# Contacts between a nanobody and a CHC2-type zinc finger domain protein

The target is a zinc finger CHC2-type domain-containing protein from unclassified Deltaproteobacteria.

Target sequence: MNRVSDKYLRDLLREVVSLRANNCCEWPGCKNTECDPHHFFTKDNLSIRYSPESCLWLCQSHHTGRISAHSQPKIFEAMIIYYQVRTIEWLQEVIVRKNQIITVAPEIYREEQKEKLLAELKRLGIRGWRP

Starting nanobody sequence: QVQLVESGGGLAQAGGSLRLSCAASGRTDAIEVMAWFRQPPGKEREFVAAGFRSNGKTYYADSVKGRFTISRDNAKNTVYLQMNSLKPEDTAVYYCAAAHTGNYGHEERYRYWGQGTQVTVSS

The effects described here are plausible but untested, since structures and outcomes alike were computed with a structural model and not measured; residues are numbered sequentially along each chain.

## Both ends of CDR3, and CDR1

Trial 1 was the swap His100 to Gly, near the start of the nanobody's CDR3. His100 packed against Arg20 and Leu124 of the target, laying a flat aromatic ring over one long charged side chain and one greasy one. The swap was disfavored by the calculation, and the starting design remained the best design so far. The model gave no reliable placement for the variant, so no new contacts can be described. The likely reason is loss of size: glycine has no side chain with which to cover Arg20 and Leu124.

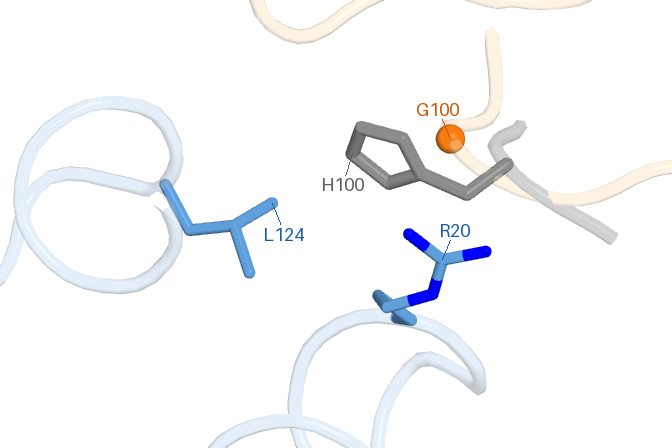
His100 to Gly, with the old side chain in gray, the new residue in orange and target residues Arg20 and Leu124 in blue. The close-ups each come from a single predicted structure, whose polar contacts are dashed; a bond that most other predictions lack is treated as absent in the text.

Trial 2 turned to the far end of CDR3 with Arg109 to Tyr. The arginine side chain packed on the target's Cys24 and Glu26 and hydrogen-bonded to the backbone of Cys25, Trp27 and Cys30, tying together much of one target loop. The tyrosine variant ranked worse and was not kept. Its pose was too uncertain to read contacts from. Tyrosine is polar at its tip but carries no positive charge, and it probably could not replace so many polar contacts at once.

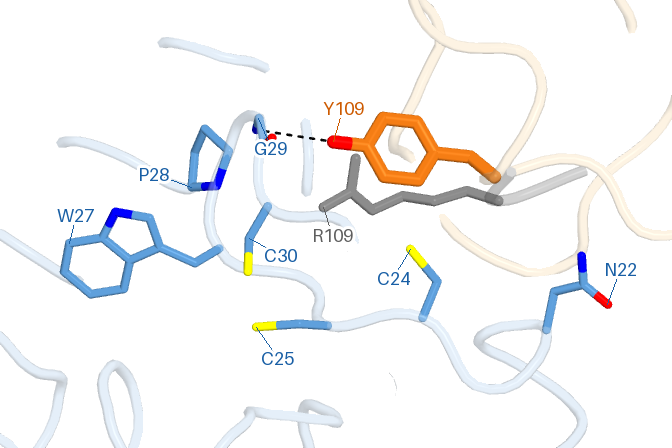
Arg109 to Tyr, shown with target residues including Cys24, Cys25, Trp27 and Cys30.

Trial 3 moved to CDR1, with the swap Ala30 to Glu. Ala30 was a small residue at the edge of the interface, in only slight contact with the target's Glu120. The calculation disfavored the change, and alanine stayed. No dependable pose came with the glutamate. A plausible reason is charge, because the swap placed a second acidic group near Glu120, where like charges would repel.

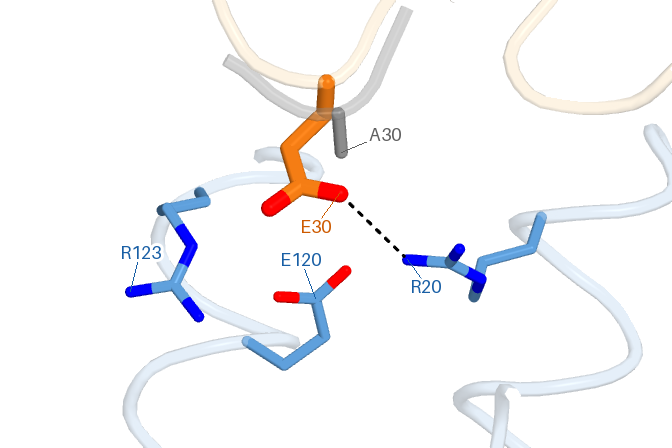
Ala30 to Glu, shown with target residues Arg20, Glu120 and Arg123.

## Along the CDR3 loop

Trial 4 made two swaps in the best design so far, Thr101 to Glu and Arg111 to Leu. Thr101 hydrogen-bonded to the target's Glu26 and packed on Arg86. Arg111 packed on Asn22, and its side chain hydrogen-bonded to the backbone of Leu124. The pair ranked worse and was dropped, again without a pose firm enough to interpret. Glu101 would bring a negative charge toward Glu26, and Leu111 cannot form the hydrogen bond that Arg111 made. Either loss could account for the result, and the trial does not separate them.

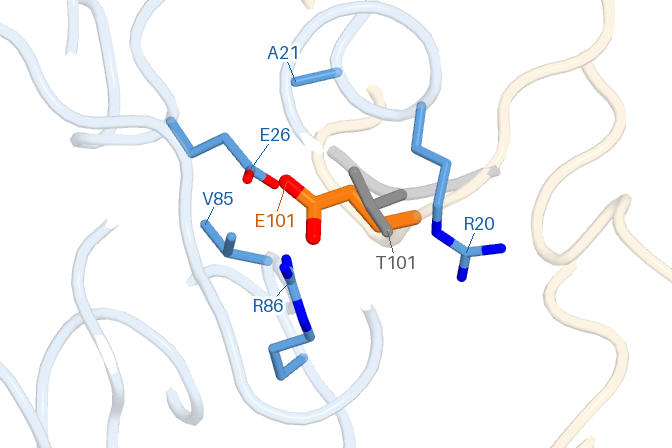
Thr101 to Glu, with the variant laid onto the earlier design's pose, near target residues Glu26 and Arg86.

Trial 5 paired Asn103 to Glu with Arg111 to Tyr. Asn103 only grazed the target, near Pro28, Gly29, Tyr83 and Val85, while Arg111 had the contacts with Asn22 and Leu124 just described. This pair also ranked worse, so both original residues stayed. The predicted placement was unreliable. Losing the arginine's charge and reach may have mattered more than a change at a lightly touching position, but the swaps came together and neither can be blamed alone.

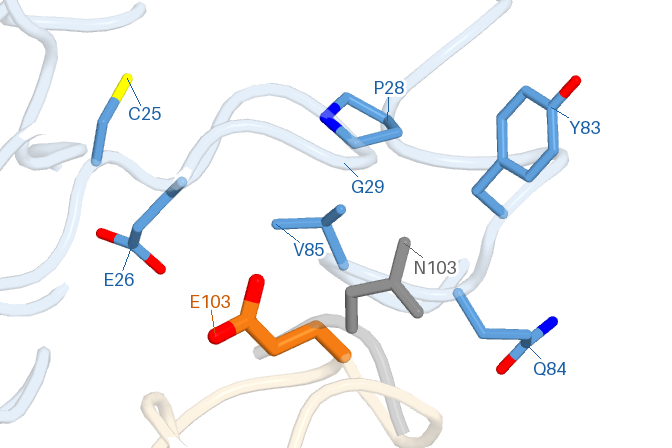
Asn103 to Glu, with the variant laid onto the earlier design's pose, near target residues Pro28, Gly29, Tyr83 and Val85.

Trial 6 returned to Arg109, this time with isoleucine. The arginine's role was unchanged: packing on the target's Cys24 and Glu26, and hydrogen bonds to three backbone positions in the same loop. Isoleucine was disfavored as well, and Arg109 was retained. No settled set of contacts emerged. Isoleucine can pack, but its side chain can neither hydrogen-bond nor carry charge. With tyrosine also ranked worse here, the inference is that the site needs arginine's charge and its capacity for several polar contacts.

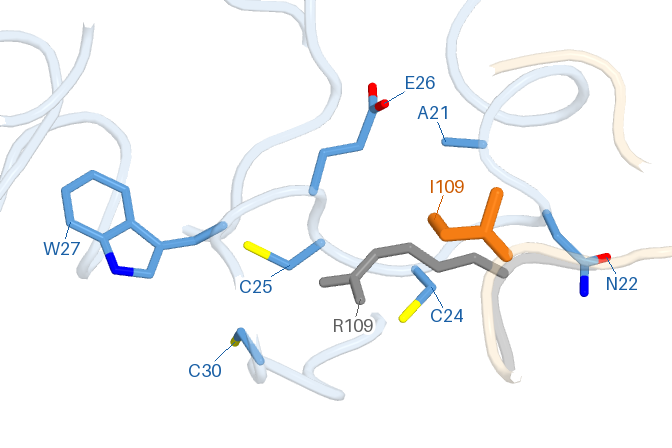
Arg109 to Ile, shown with target residues including Cys24, Cys25, Glu26, Trp27 and Cys30.

Trial 7 combined Glu108 to Asp with Tyr110 to Gly. Glu108 hydrogen-bonded through its own backbone to the target's Asn22, and its side chain packed on Lys31 and formed a salt bridge with it. Tyr110 also made a backbone hydrogen bond to Asn22. The double variant ranked worse and was not carried forward, and its position on the target was left unresolved. Asp108 keeps the negative charge on a shorter side chain, whereas Gly110 removes a large aromatic group and tends to loosen a loop. That loosening may have disturbed the backbone contacts, though the two effects remain entangled.

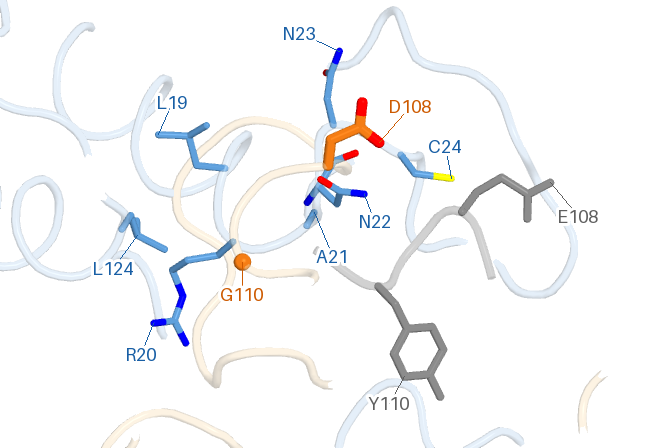
Glu108 to Asp and Tyr110 to Gly, with the variant laid onto the earlier design's pose, near target residues including Asn22 and Cys24.

Trial 8 was His106 to Asn, in the middle of this stretch of CDR3. The histidine packed against the target's Gly29 and made no recorded hydrogen bond. The asparagine variant ranked better and became the best design so far. Its side chain hydrogen-bonded to the backbone of Cys30. Nearby, Arg109 gained a salt bridge with Glu26 but lost its hydrogen bond to the backbone of Trp27, and the nanobody's Asp29 lost its salt bridge with Arg123. A compact polar amide probably suits exposed backbone here better than a bulkier ring, and the gains appear to outweigh the losses.

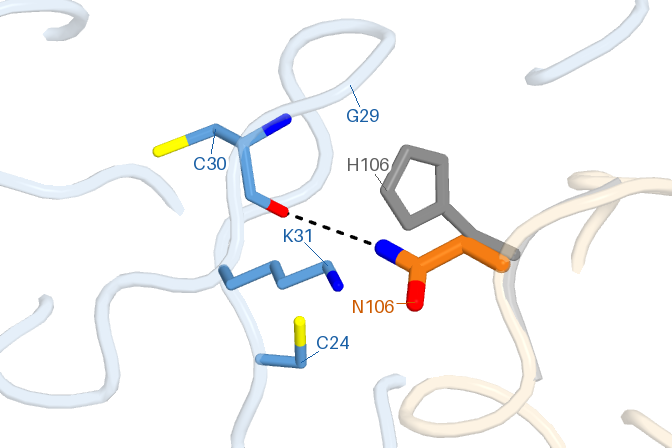
His106 to Asn, shown with target residues Cys24, Gly29, Cys30 and Lys31.

## The glycine of CDR3

Trial 9, built on the Asn106 design, tested Gly102 to Lys. Gly102 met the target through its main chain alone, in a backbone-to-backbone hydrogen bond with Val85. The lysine was strongly disfavored by the calculation, and the glycine stayed. The variant had no pose that could be trusted. The simplest reading is size: a long side chain was added where the loop lay close to the target with none.

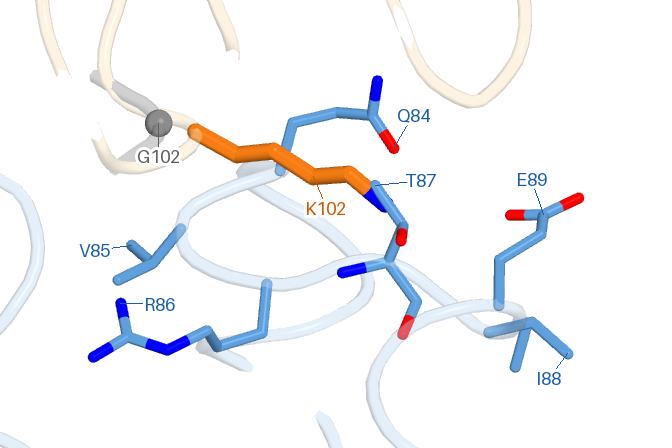
Gly102 to Lys, with the variant laid onto the earlier design's pose, near target residues including Val85 and Arg86.

Trial 10 put isoleucine at the same position, again in place of the glycine bonded to Val85. It ranked worse, and the best design so far did not change. This time the contacts could be read. Ile102 packed on the target's Arg86 and Trp90, the bond to Val85 was gone, and the whole nanobody shifted. Phe52 moved from Gln84 to Thr87, Lys57 packed on Glu89, and Ala30 replaced Arg27 against Arg123. The shift even took Arg27 away from the like charge of Arg123, yet this did not rescue the ranking. The added bulk probably forced the loop out of its closer fit.

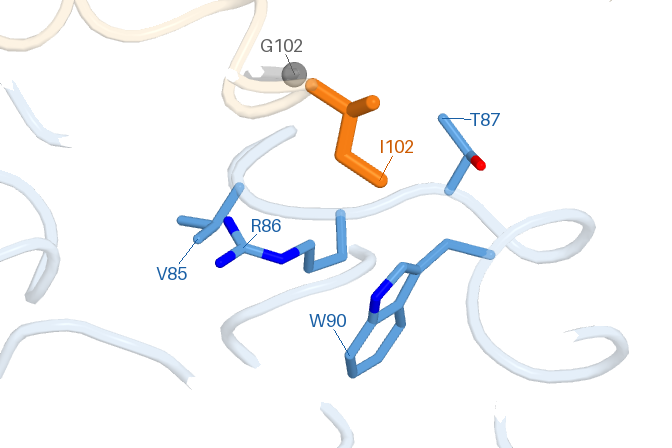
Gly102 to Ile, with the old binder laid onto the new pose, near target residues Val85, Arg86, Thr87 and Trp90.

## CDR2 and the later part of CDR3

Trial 11 made two swaps, Phe52 to Asn in CDR2 and Tyr112 to Val at the end of CDR3. Phe52 packed on the target's Gln84, while Tyr112 made only marginal contact with Arg123 and Leu124. The pair ranked far worse and was discarded, with no interpretable pose. Both swaps removed an aromatic ring. The loss of Phe52 is the more obvious suspect because it had the firmer contact, but the trial cannot confirm that.

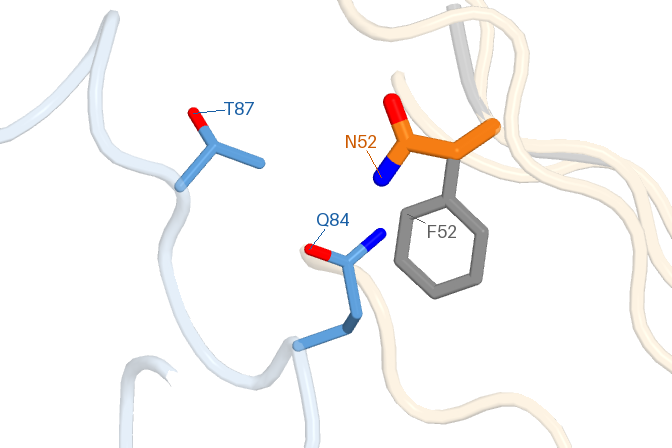
Phe52 to Asn, with the variant laid onto the earlier design's pose, near target residues Gln84 and Thr87.

Trial 12 was Glu108 to Lys, a reversal of charge. In the best design so far, Glu108 still hydrogen-bonded through its backbone to the target's Asn22 and packed on Cys24 and Lys31, but its salt bridge with Lys31 was no longer present. The swap ranked better and was carried forward. Lys108 kept all of these contacts, and Asn106 now packed on Lys31 too. Charge does not explain the gain, since lysine sits beside another lysine, and the one added contact offers only a partial account.

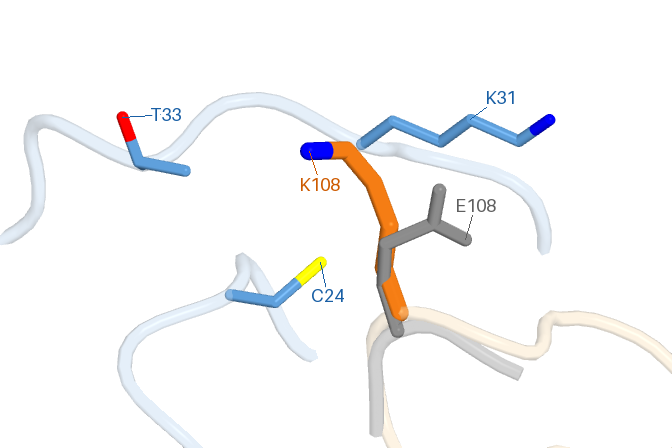
Glu108 to Lys, shown with target residues Cys24, Lys31 and Thr33.

Trial 13 changed Asn55 to Asp in CDR2. Asn55 hydrogen-bonded to the target's Gln84. The aspartate ranked far worse, so asparagine was kept, and no reliable contacts were predicted for the variant. The two side chains are almost the same size, so the difference is mainly charge. A neutral amide probably suits neutral Gln84 better than a charged group does.

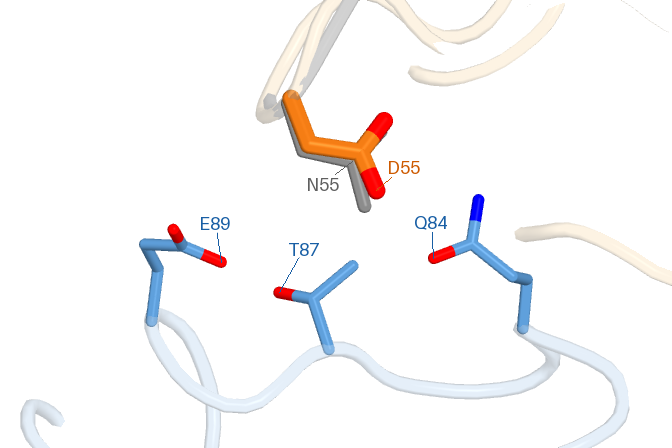
Asn55 to Asp, with the variant laid onto the earlier design's pose, near target residues Gln84, Thr87 and Glu89.

## CDR1 and the CDR3 glycine revisited

Trial 14 combined two CDR1 swaps, Arg27 to Asp and Ala30 to Gly. Arg27 packed on the target's Arg123, with two positive charges close together, and Ala30 only brushed Arg20. The pair was strongly favored by the calculation and became the best design so far. Asp27 still packed on Arg123, now with the opposite charge, while Gly30 had no lasting contact. Relief of the repulsion at Arg123 is a likely contributor, but the swaps were never tried apart, so the share of each is unknown.

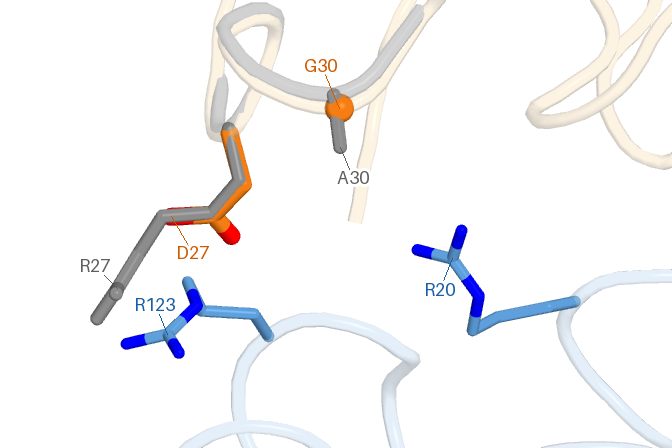
Arg27 to Asp and Ala30 to Gly, shown with target residues Arg20 and Arg123.

Trial 15 tested Gly102 to Asp in this improved design, where the glycine still held its backbone bond to Val85. The aspartate ranked far worse and was rejected, and its pose could not be relied on. Lysine, isoleucine and aspartate differ in charge and polarity, but all are larger than glycine. Crowding is therefore the reason that best fits all three results.

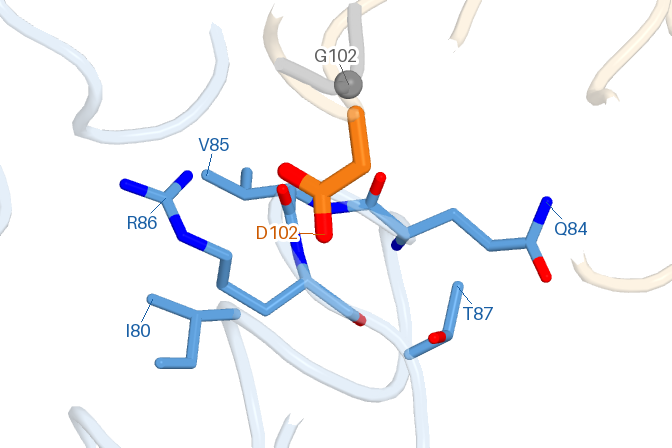
Gly102 to Asp, with the variant laid onto the earlier design's pose, near target residues including Val85 and Arg86.

## The final design

The best design overall was the one from trial 14. It carries Asp27, Gly30, Asn106 and Lys108, and it ranked far better than the starting nanobody.

Final nanobody sequence: QVQLVESGGGLAQAGGSLRLSCAASGDTDGIEVMAWFRQPPGKEREFVAAGFRSNGKTYYADSVKGRFTISRDNAKNTVYLQMNSLKPEDTAVYYCAAAHTGNYGNEKRYRYWGQGTQVTVSS

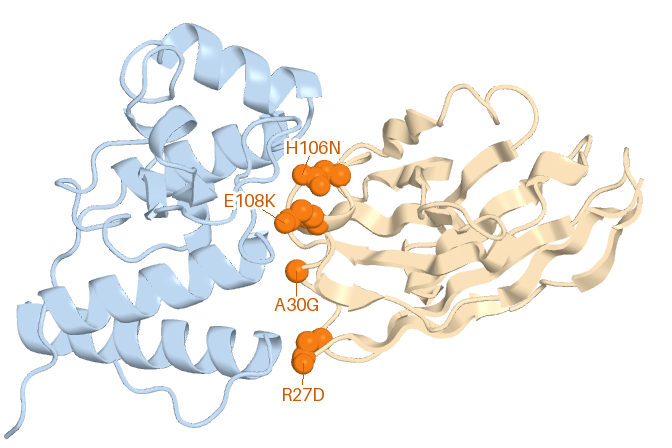
The whole final complex, with the target in pale blue, the binder in pale orange and the side chains that differ from the start as orange spheres.

## What this target wants from a binder

The predictions favor a nanobody that grips the target mainly through CDR3, with support from CDR1 and CDR2. Arg109 is the clearest requirement. In the final model it pairs with the target's Glu26 and hydrogen-bonds to the backbone of Ala21, and neither an aromatic nor a greasy replacement was favored. Position 102 calls for glycine, whose backbone meets Val85; every side chain tried there ranked worse. Position 100 favors histidine over glycine against Arg20 and Leu124.

At position 106, a small polar asparagine that can reach the backbone of Cys30 is favored over histidine. Position 108 favors lysine over glutamate, though the contacts only partly show why. In CDR2, a neutral asparagine at position 55 suits Gln84, and keeping Phe52 is prudent, although its swap was tested only alongside another.

Near Arg123, an acidic residue at position 27 looks preferable to a basic one, with the caution that Gly30 arrived in the same trial. Acidic residues are not welcome everywhere: glutamate at position 30 and aspartate at position 55 were both disfavored. Thr101, Asn103, Tyr110 and Arg111 are best left alone until single swaps show what each contributes.